Interviewer: The target is a putative beta-lactamase-inhibitor-like, PepSY-like protein from Sphingobacteriaceae: MMKNTFKILPALLLFSASLHASPPNRFDEEVVMSTTLFDHKPVVQVSLPKTALAFIQKHFGKTAVREVKAKKSPTPQGTFYEVKLADDTEIDFGKAGNWIEAKAEEPNKLPTSFFPGAIQAYLKKKFSGIGVESIDKSAAGYKLELTNDTKLYFNANGGFLRKKK

The starting binder is an antibody Fv: VH: QVQLVQSGAEVKKPGSSVKVSCKASGYTFRDYFLHWVRQAPGQGLEWMGIILPTLRLIYYNQRFKGRVTITADESTSTAYMELSSLRSEDTAVYYCARFDTVADSILYWGQGTLVTVSS VL: DIVMTQTPLSLSVTPGQPASISCRSSQSVLNSEGNIMLHWYLQKPGQSPQLLIYKVSNRLSGVPDRFSGSGSGTDFTLKISRVEAEDVGVYYCMQYFMALSTFGQGTKLEIK

Here is the predicted structure of the unmutated complex.
């Protein structure tokens, strides 16, 4: 007994298969994000410094902003804004629009274009082919977590300090 | 050369809506912030909103929230501003304007679109 | 929202005399790159606004050197050393620090 190969379930599966047949960010991401975000009028907006917006555009450019939250920071140097992108990447900004922390959601990895040059050079030399999941910037320096769970520590000038698994 | 060409003047009745277009050329449309600014006759500049096509993010001046809708069509490099529930106080010239990275500010302006709201 | 307050709102100047326009922001407009995101625009009669001075003191190419900007903190000044007839129009300060950008009220400059 041959089944009806044109039932609605196969049509839904074909639509899902289209999502699987392509690299990410082709069909559904572009259509949904472009249409949905542009048509919405939020009730309450959290305004970011333009340097934070420019930073996101420069280093994360093809990923829409999904959410912006204002944060109360216990110090002037802490997080004032928390941004979530459509791919679930999170980026924390200070009051003046300076980045503080960035974390990609697996299986994604962070772009390294905003890391200090010394850190970029170290990663290229010692960890070529291994992505960065998170980076945290403080007065003491930088803490990175790689996609293989290795933790790296650098001083404020980007000099390597230590590795930890 | 960056150009912003807006739709023509409109006369509207109170309570209706208007949709002004801004066609951009001479640059990659999605890469730059685009602003909407209006000016009532004899009055100052009033910032209405910004659209960030790459980030798919729109900010509105809070005094316009609920009445202003900003949209963009990347395939035609065209931005739109729609103002609903029009009142006589909405009579103004409406501008689109583009950010410039060297100046870190708005540099390029459309020619303006006069919207007249009268009964 | 960052409120930009200009004084005076109207200024009538004899040709050749200096003019000074003040702008105050309700909070800092200093960004994380060390730039003060305060700009000045001139709107001549019947024209779109034109950028005149960016980031406090930088003249846009083609702007005469009789125009100068200064300031720090939240207080900024535009000066015209010798006003000419072509300087007539409305001058606006504007902050470009927050995504919600704001203009001052404008200062109308007229020739006496």
């Amino acid at each position: 007994m041959m089944k009806n190969t044109f039932k609605i379930l196969p049509a839904l599966l074909l639509f899902s298969a289209s999502l699987h047949a392509s690299p990410p960010n082709r069909f559904d991401e572009e259509v949904v994000m472009s249409t949905t975000l542009f048509d919405h009028k939020p009730v309450v907006q959290v305004s970011l410094p333009k340097t934070a917006l420019a930073f996101i555009q420069k280093h994360f450019g093809k990923t829409a902003v999904r959410e912006v939250k204002a944060k109360k920071s216990p110090t002037p140097q802490g997080t004032f804004y928390e941004v979530k992108l459509a791919d679930d990447t999170e980026i924390d900004f200070g009051k003046a629009g300076n980045w503080i922390e960035a974390k990609a959601e697996e299986p994604n990895k962070l772009p390294t274009s905003f890391f200090p040059g010394a850190i970029q050079a170290y990663l290229k030399k010692k960890f070529s082919g291994i992505g960065v999941e998170s980076i945290d910037k403080s007065a003491a320096g930088y803490k990175l977590e790689l996609t293989n769970d290795t933790k790296l520590y650098f001083n404020a000038n980007g000099g390597f300090l230590r590795k930890k698994k | 050369q960056v150009q912003l060409v807006q739709s023509g003047a409109e006369v509207k009745k109170p309570g209706s809506s208007v949709k002004v277009s801004c066609k951009a050329s001479g640059y990659t449309f999605r890469d730059y912030f685009l602003h909407w600014v209006r000016q009532a006759p004899g009055q100052g500049l009033e910032w209405m909103g910004i659209i960030l096509p790459t980030l798919r993010l729109i900010y509105y001046n809070q005094r316009f929230k609920g009445r202003v809708t900003i949209t963009a069509d990347e395939s035609t490099s065209t931005a739109y501003m729609e103002l609903s529930s029009l009142r006589s106080e909405d009579t103004a010239v409406y501008y689109c304007a583009r950010f410039d990275t060297v100046a870190d500010s708005i540099l390029y302006w459309g020619q303006g679109t006069l919207v007249t709201v009268s009964s | 929202d960052i409120v930009m307050t200009q004084t005076p709102l109207s200024l009538s100047v004899t040709p050749g005399q200096p003019a000074s326009i003040s702008c105050r922001s309700s909070q800092s407009v200093l960004n994380s790159e060390g730039n003060i995101m305060l700009h000045w625009y001139l709107q001549k009669p019947g024209q779109s606004p034109q950028l005149l001075i960016y980031k406090v003191s930088n003249r846009l190419s083609g702007v005469p050197d009789r125009f100068s900007g200064s300031g720090s903190g939240t207080d900024f000044t535009l000066k015209i050393s010798r006003v000419e007839a072509e300087d007539v129009g409305v001058y606006y300060c504007m902050q470009y620090f927050m995504a919600l950008s704001t203009f001052g009220q404008g200062t109308k400059l007229e020739i006496k």

Where does it sit?

Designer: Against a short helix and the surrounding loops, mainly through heavy CDR-H2 and light CDR-L3. Every structure and binding outcome here is computed, not measured. Numbering is sequential along each chain; binder residues are marked heavy or light, and the rest are the target's.

Interviewer: Does heavy L57F + light F97L reduce binding?

Designer: Yes, predicted binding drops sharply. In the parent, our best design so far, heavy Leu57 touches Val65, and light Phe97 rests against Pro49 and Ala96. The candidate has no reliable pose, so neither replacement can be singled out.

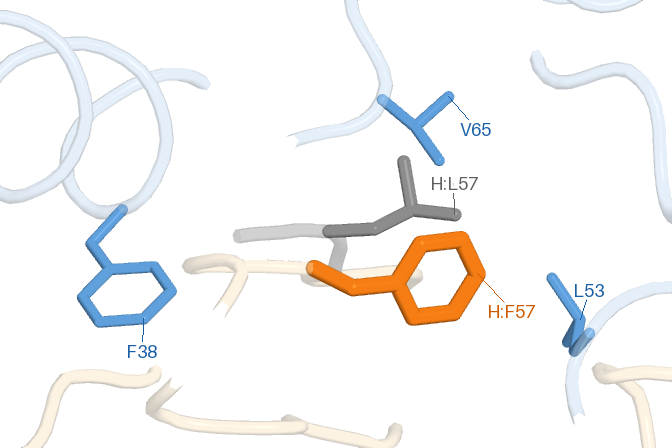
Heavy L57F near Phe38, Leu53 and Val65, with the old side chain gray, the new orange and target residues blue. These views use one predicted model apiece and draw its polar contacts as dashes; a bond that most other predictions lack is treated as absent in the text.

Interviewer: What happens to affinity with heavy L55Y + light N31M?

Designer: Predicted affinity falls steeply. Heavy Leu55 nestles among Leu53, Ile56 and Val65, and light Asn31 meets Thr51. The candidate cannot be placed confidently, leaving its contacts unknown.

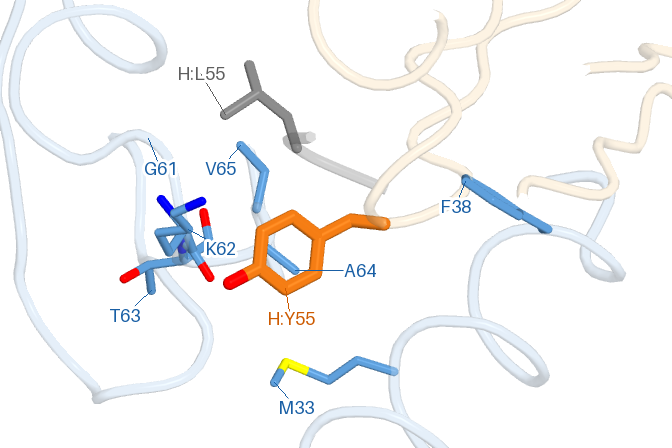
Heavy L55Y near Phe38 and Gly61 through Val65.

Interviewer: Give me a call on heavy P53Y: keep, cut, or indifferent?

Designer: Cut; modelled binding is far worse. Heavy Pro53 only grazes Phe38, and no dependable pose emerges with tyrosine. The contacts don't explain it, though proline may shape the loop.

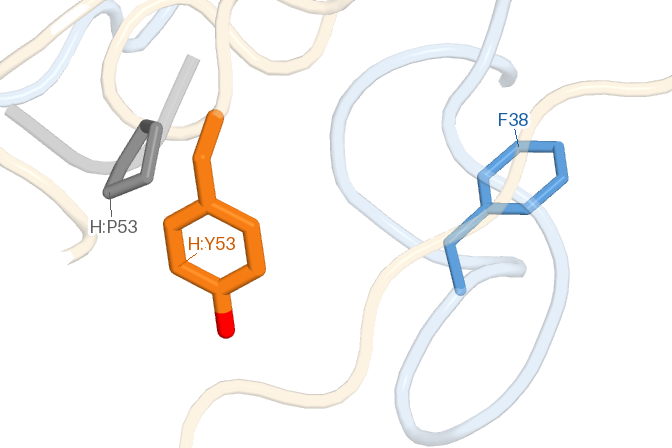
Heavy P53Y beside Phe38.

Interviewer: Will the target be bound less tightly after light Y96S?

Designer: No, more tightly by prediction, and this becomes the parent. Tyrosine lies against Lys50, whereas serine hardly reaches it. The binder shifts, bringing heavy Phe99 onto Lys50 and letting heavy Thr54 hydrogen-bond to Gln57. Less bulk may allow a better fit.

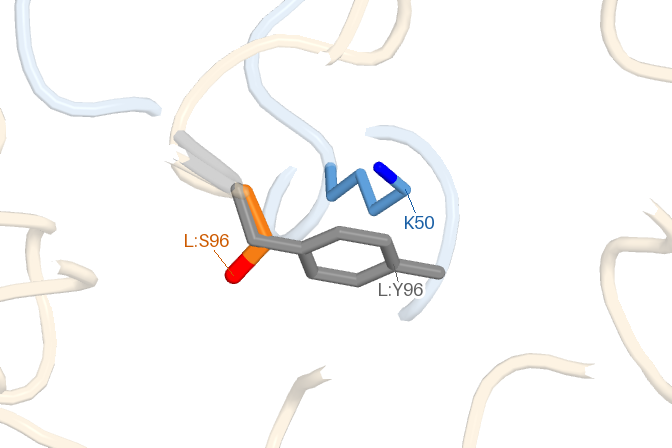
Light Y96S beside Lys50.

Interviewer: After light S96I, does it bind more or less avidly?

Designer: Much less avidly, the prediction suggests. Serine's faint contact with Lys50 gives way to no credible pose. Perhaps a branched, nonpolar side chain crowds this spot.

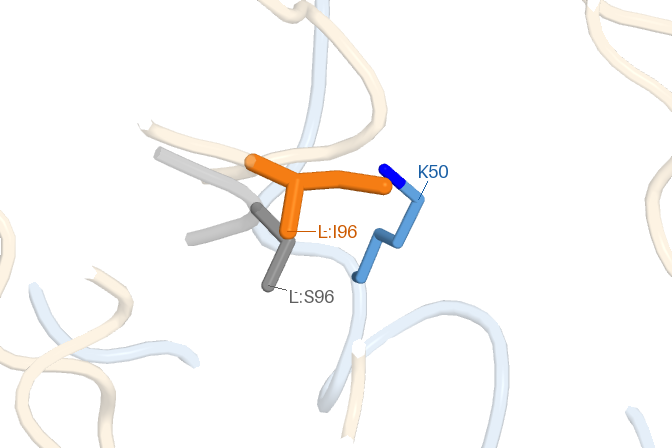
Light S96I beside Lys50.

Interviewer: Does heavy L55Y alone reduce binding?

Designer: Yes, greatly, in the model. Tyrosine touches Gln57 and Gly61 but gives up leucine's packing with Leu53, Ile56 and Val65, and its backbone hydrogen bond to Val65. The ring is probably too large for that hydrophobic patch.

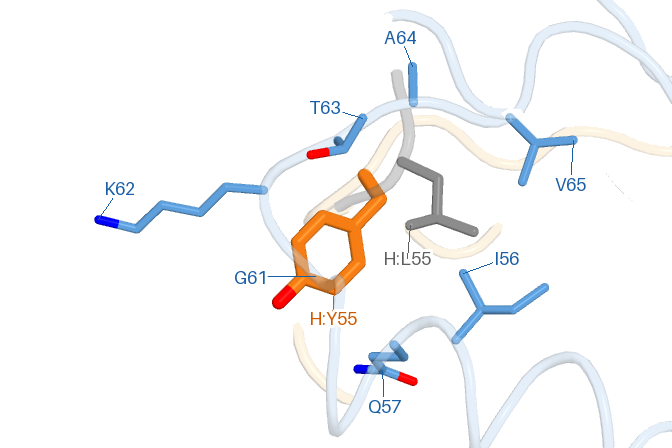
Heavy L55Y near Ile56, Gln57, Gly61 and Val65.

Interviewer: What happens to affinity with light F97V?

Designer: Computed affinity falls. Valine preserves the backbone hydrogen bond with Lys50 but loses the ring's contacts with Pro49 and Ala96. The pose also moves, and heavy Tyr59 gains hydrogen bonds, so lost packing may not be the whole explanation.

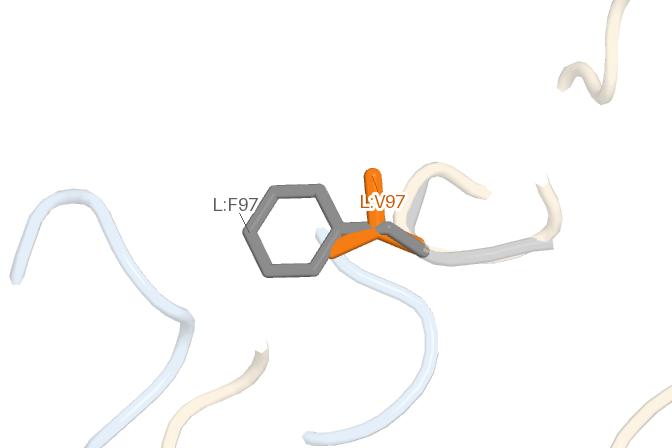
The old and new side chains of light F97V.

Interviewer: Your call on heavy L57F alone: keep, cut, or indifferent?

Designer: Keep; predicted binding improves, making this the parent. Leucine touches Leu53 and Val65, while phenylalanine spans Val44, Leu48 and Leu53, plausibly covering that nonpolar surface better. As the binder resettles, heavy Leu52 meets Gln57 and heavy Tyr59 meets Val46.

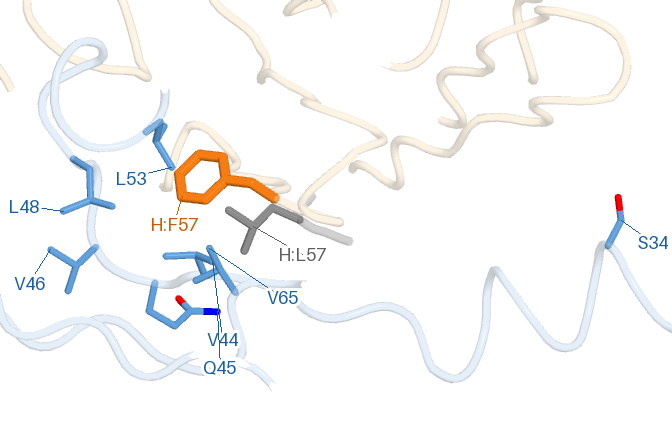
Heavy L57F among Val44, Leu48, Leu53 and Val65.

Interviewer: Will the target be held less tightly after light S96R?

Designer: Yes, far less tightly, as modelled. In this parent, the light Ser96 backbone hydrogen-bonds to Lys50; with arginine, placement is uncertain. A long, positive side chain probably suits the lysine's surroundings poorly in both size and charge.

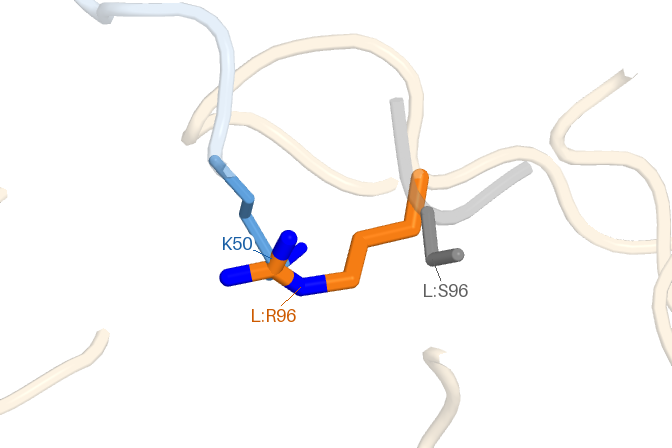
Light S96R beside Lys50.

Interviewer: After heavy I58T, is binding more or less avid?

Designer: Less avid, by prediction. Isoleucine's backbone hydrogen bond with Val44 disappears, threonine merely brushes His40, and heavy Tyr59 leaves Val44. Those losses needn't be the cause; the added polarity may matter.

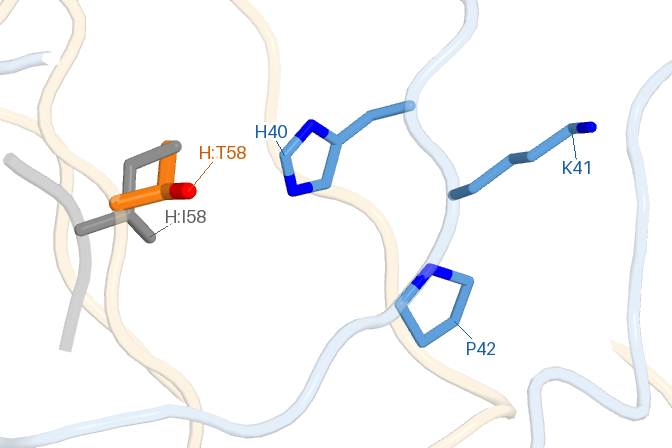
Heavy I58T near His40, Lys41 and Pro42.

Interviewer: Does heavy D31Y + heavy L55A reduce binding?

Designer: Yes, the predicted loss is large. Heavy Tyr31 lacks the aspartate's backbone hydrogen bond to Gln57, and heavy Ala55 leaves the hydrophobic patch, only skimming Thr63 and Ala64. Alanine looks too small, but either replacement could contribute.

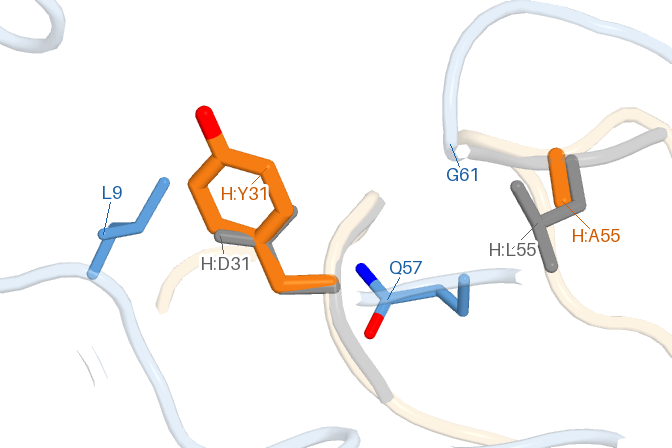
Heavy D31Y + heavy L55A with Leu9, Gln57 and Gly61.

Interviewer: What happens to affinity with light E33D + light F97L?

Designer: Expected affinity holds about steady, and the parent stays. Light Asp33 loses a marginal contact with Thr51. Light Leu97 retains the Lys50 backbone bond without the packing against Pro49 and Ala96. New contacts, heavy Thr54 with Gly61 and light Asn31 with Thr51, may compensate. Both of the first candidate's replacements are present here, so their effect seems to depend on context.

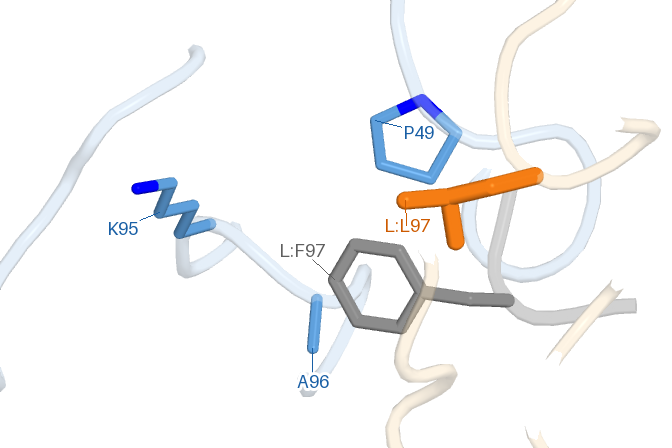
Light F97L near Pro49, Lys95 and Ala96.

Interviewer: Keep, cut, or indifferent on heavy I58V?

Designer: Indifferent; modelled binding is about flat, so isoleucine stays. Valine makes no lasting target contact, and the same Val44 contacts vanish as with threonine. Since valine and threonine are similar in shape, nonpolar character seems more important here than those contacts.

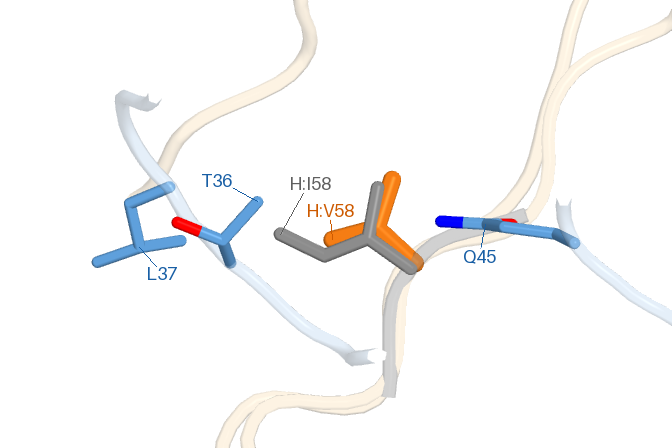
Heavy I58V near Thr36, Leu37 and Gln45.

Interviewer: Will the target be bound less tightly after heavy F99D + light S32H?

Designer: No, more tightly in the prediction, and both enter the parent. Heavy Asp99 trades packing against Lys50 for a salt bridge. Light His32 keeps serine's contacts with Ala96 and Asn98, adds Gly97 and hydrogen-bonds to Thr51, as light Glu33 now does too. Lys50 loses hydrogen bonds with light Ser96, Met98 and Ser101. Either replacement, or both, could supply the gain.

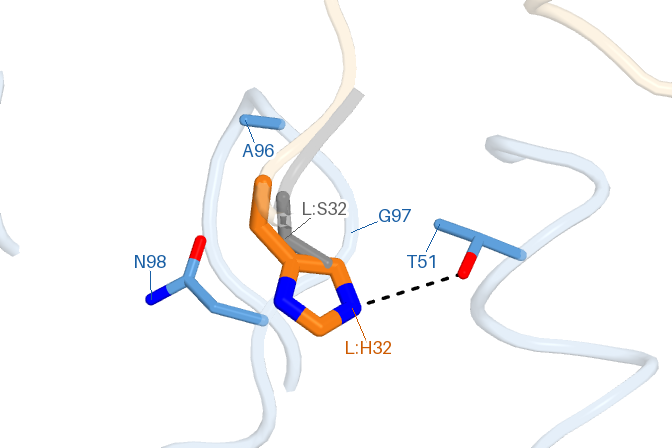
Light S32H beside Thr51, Ala96, Gly97 and Asn98.

Interviewer: After heavy D31S + heavy L55T, does it bind more or less avidly?

Designer: Less avidly, as computed. Heavy Ser31 loses the backbone hydrogen bond to Gln57. Heavy Thr55 still touches Gln57 and bonds to the Val65 backbone, but no longer fills the patch of Leu53, Ile56 and Val65. That may be the cost, though the replacements aren't separated.

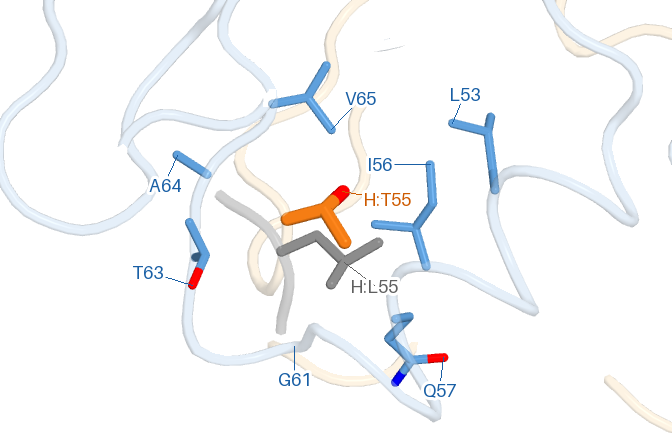
Heavy L55T near Leu53, Ile56, Gln57 and Val65.

Interviewer: Which candidate ranks highest overall?

Designer: The one carrying heavy L57F + heavy F99D + light S32H + light Y96S. Its interface is confidently modelled, and it is predicted to bind far better than the start: VH: QVQLVQSGAEVKKPGSSVKVSCKASGYTFRDYFLHWVRQAPGQGLEWMGIILPTLRFIYYNQRFKGRVTITADESTSTAYMELSSLRSEDTAVYYCARDDTVADSILYWGQGTLVTVSS VL: DIVMTQTPLSLSVTPGQPASISCRSSQSVLNHEGNIMLHWYLQKPGQSPQLLIYKVSNRLSGVPDRFSGSGSGTDFTLKISRVEAEDVGVYYCMQSFMALSTFGQGTKLEIK

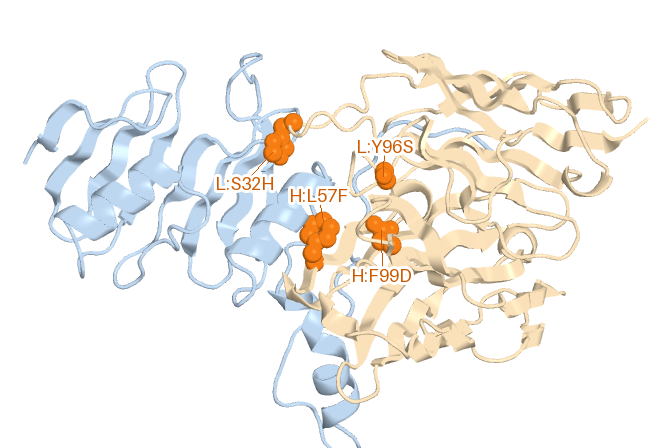
The final complex, target pale blue and binder pale orange, with side chains that differ from the start as orange spheres.

Interviewer: What does this target want from a binder?

Designer: The predictions favor fitted hydrophobic side chains: heavy Leu55 against Leu53, Ile56 and Val65, and heavy Phe57 against Leu48, Leu53 and Val65. Around Lys50 they favor small light Ser96, with light Phe97, Ala99 and Leu100 making backbone hydrogen bonds along that loop. As a pair, they favor acidic heavy Asp99 facing Lys50 and hydrogen-bonding light His32 facing Thr51.

They disfavor bulk at light 96, valine at light 97, tyrosine at heavy 53 or 55, and polar threonine at heavy 58. Shrinking heavy Leu55 also looks unfavorable, though that evidence comes only from paired replacements.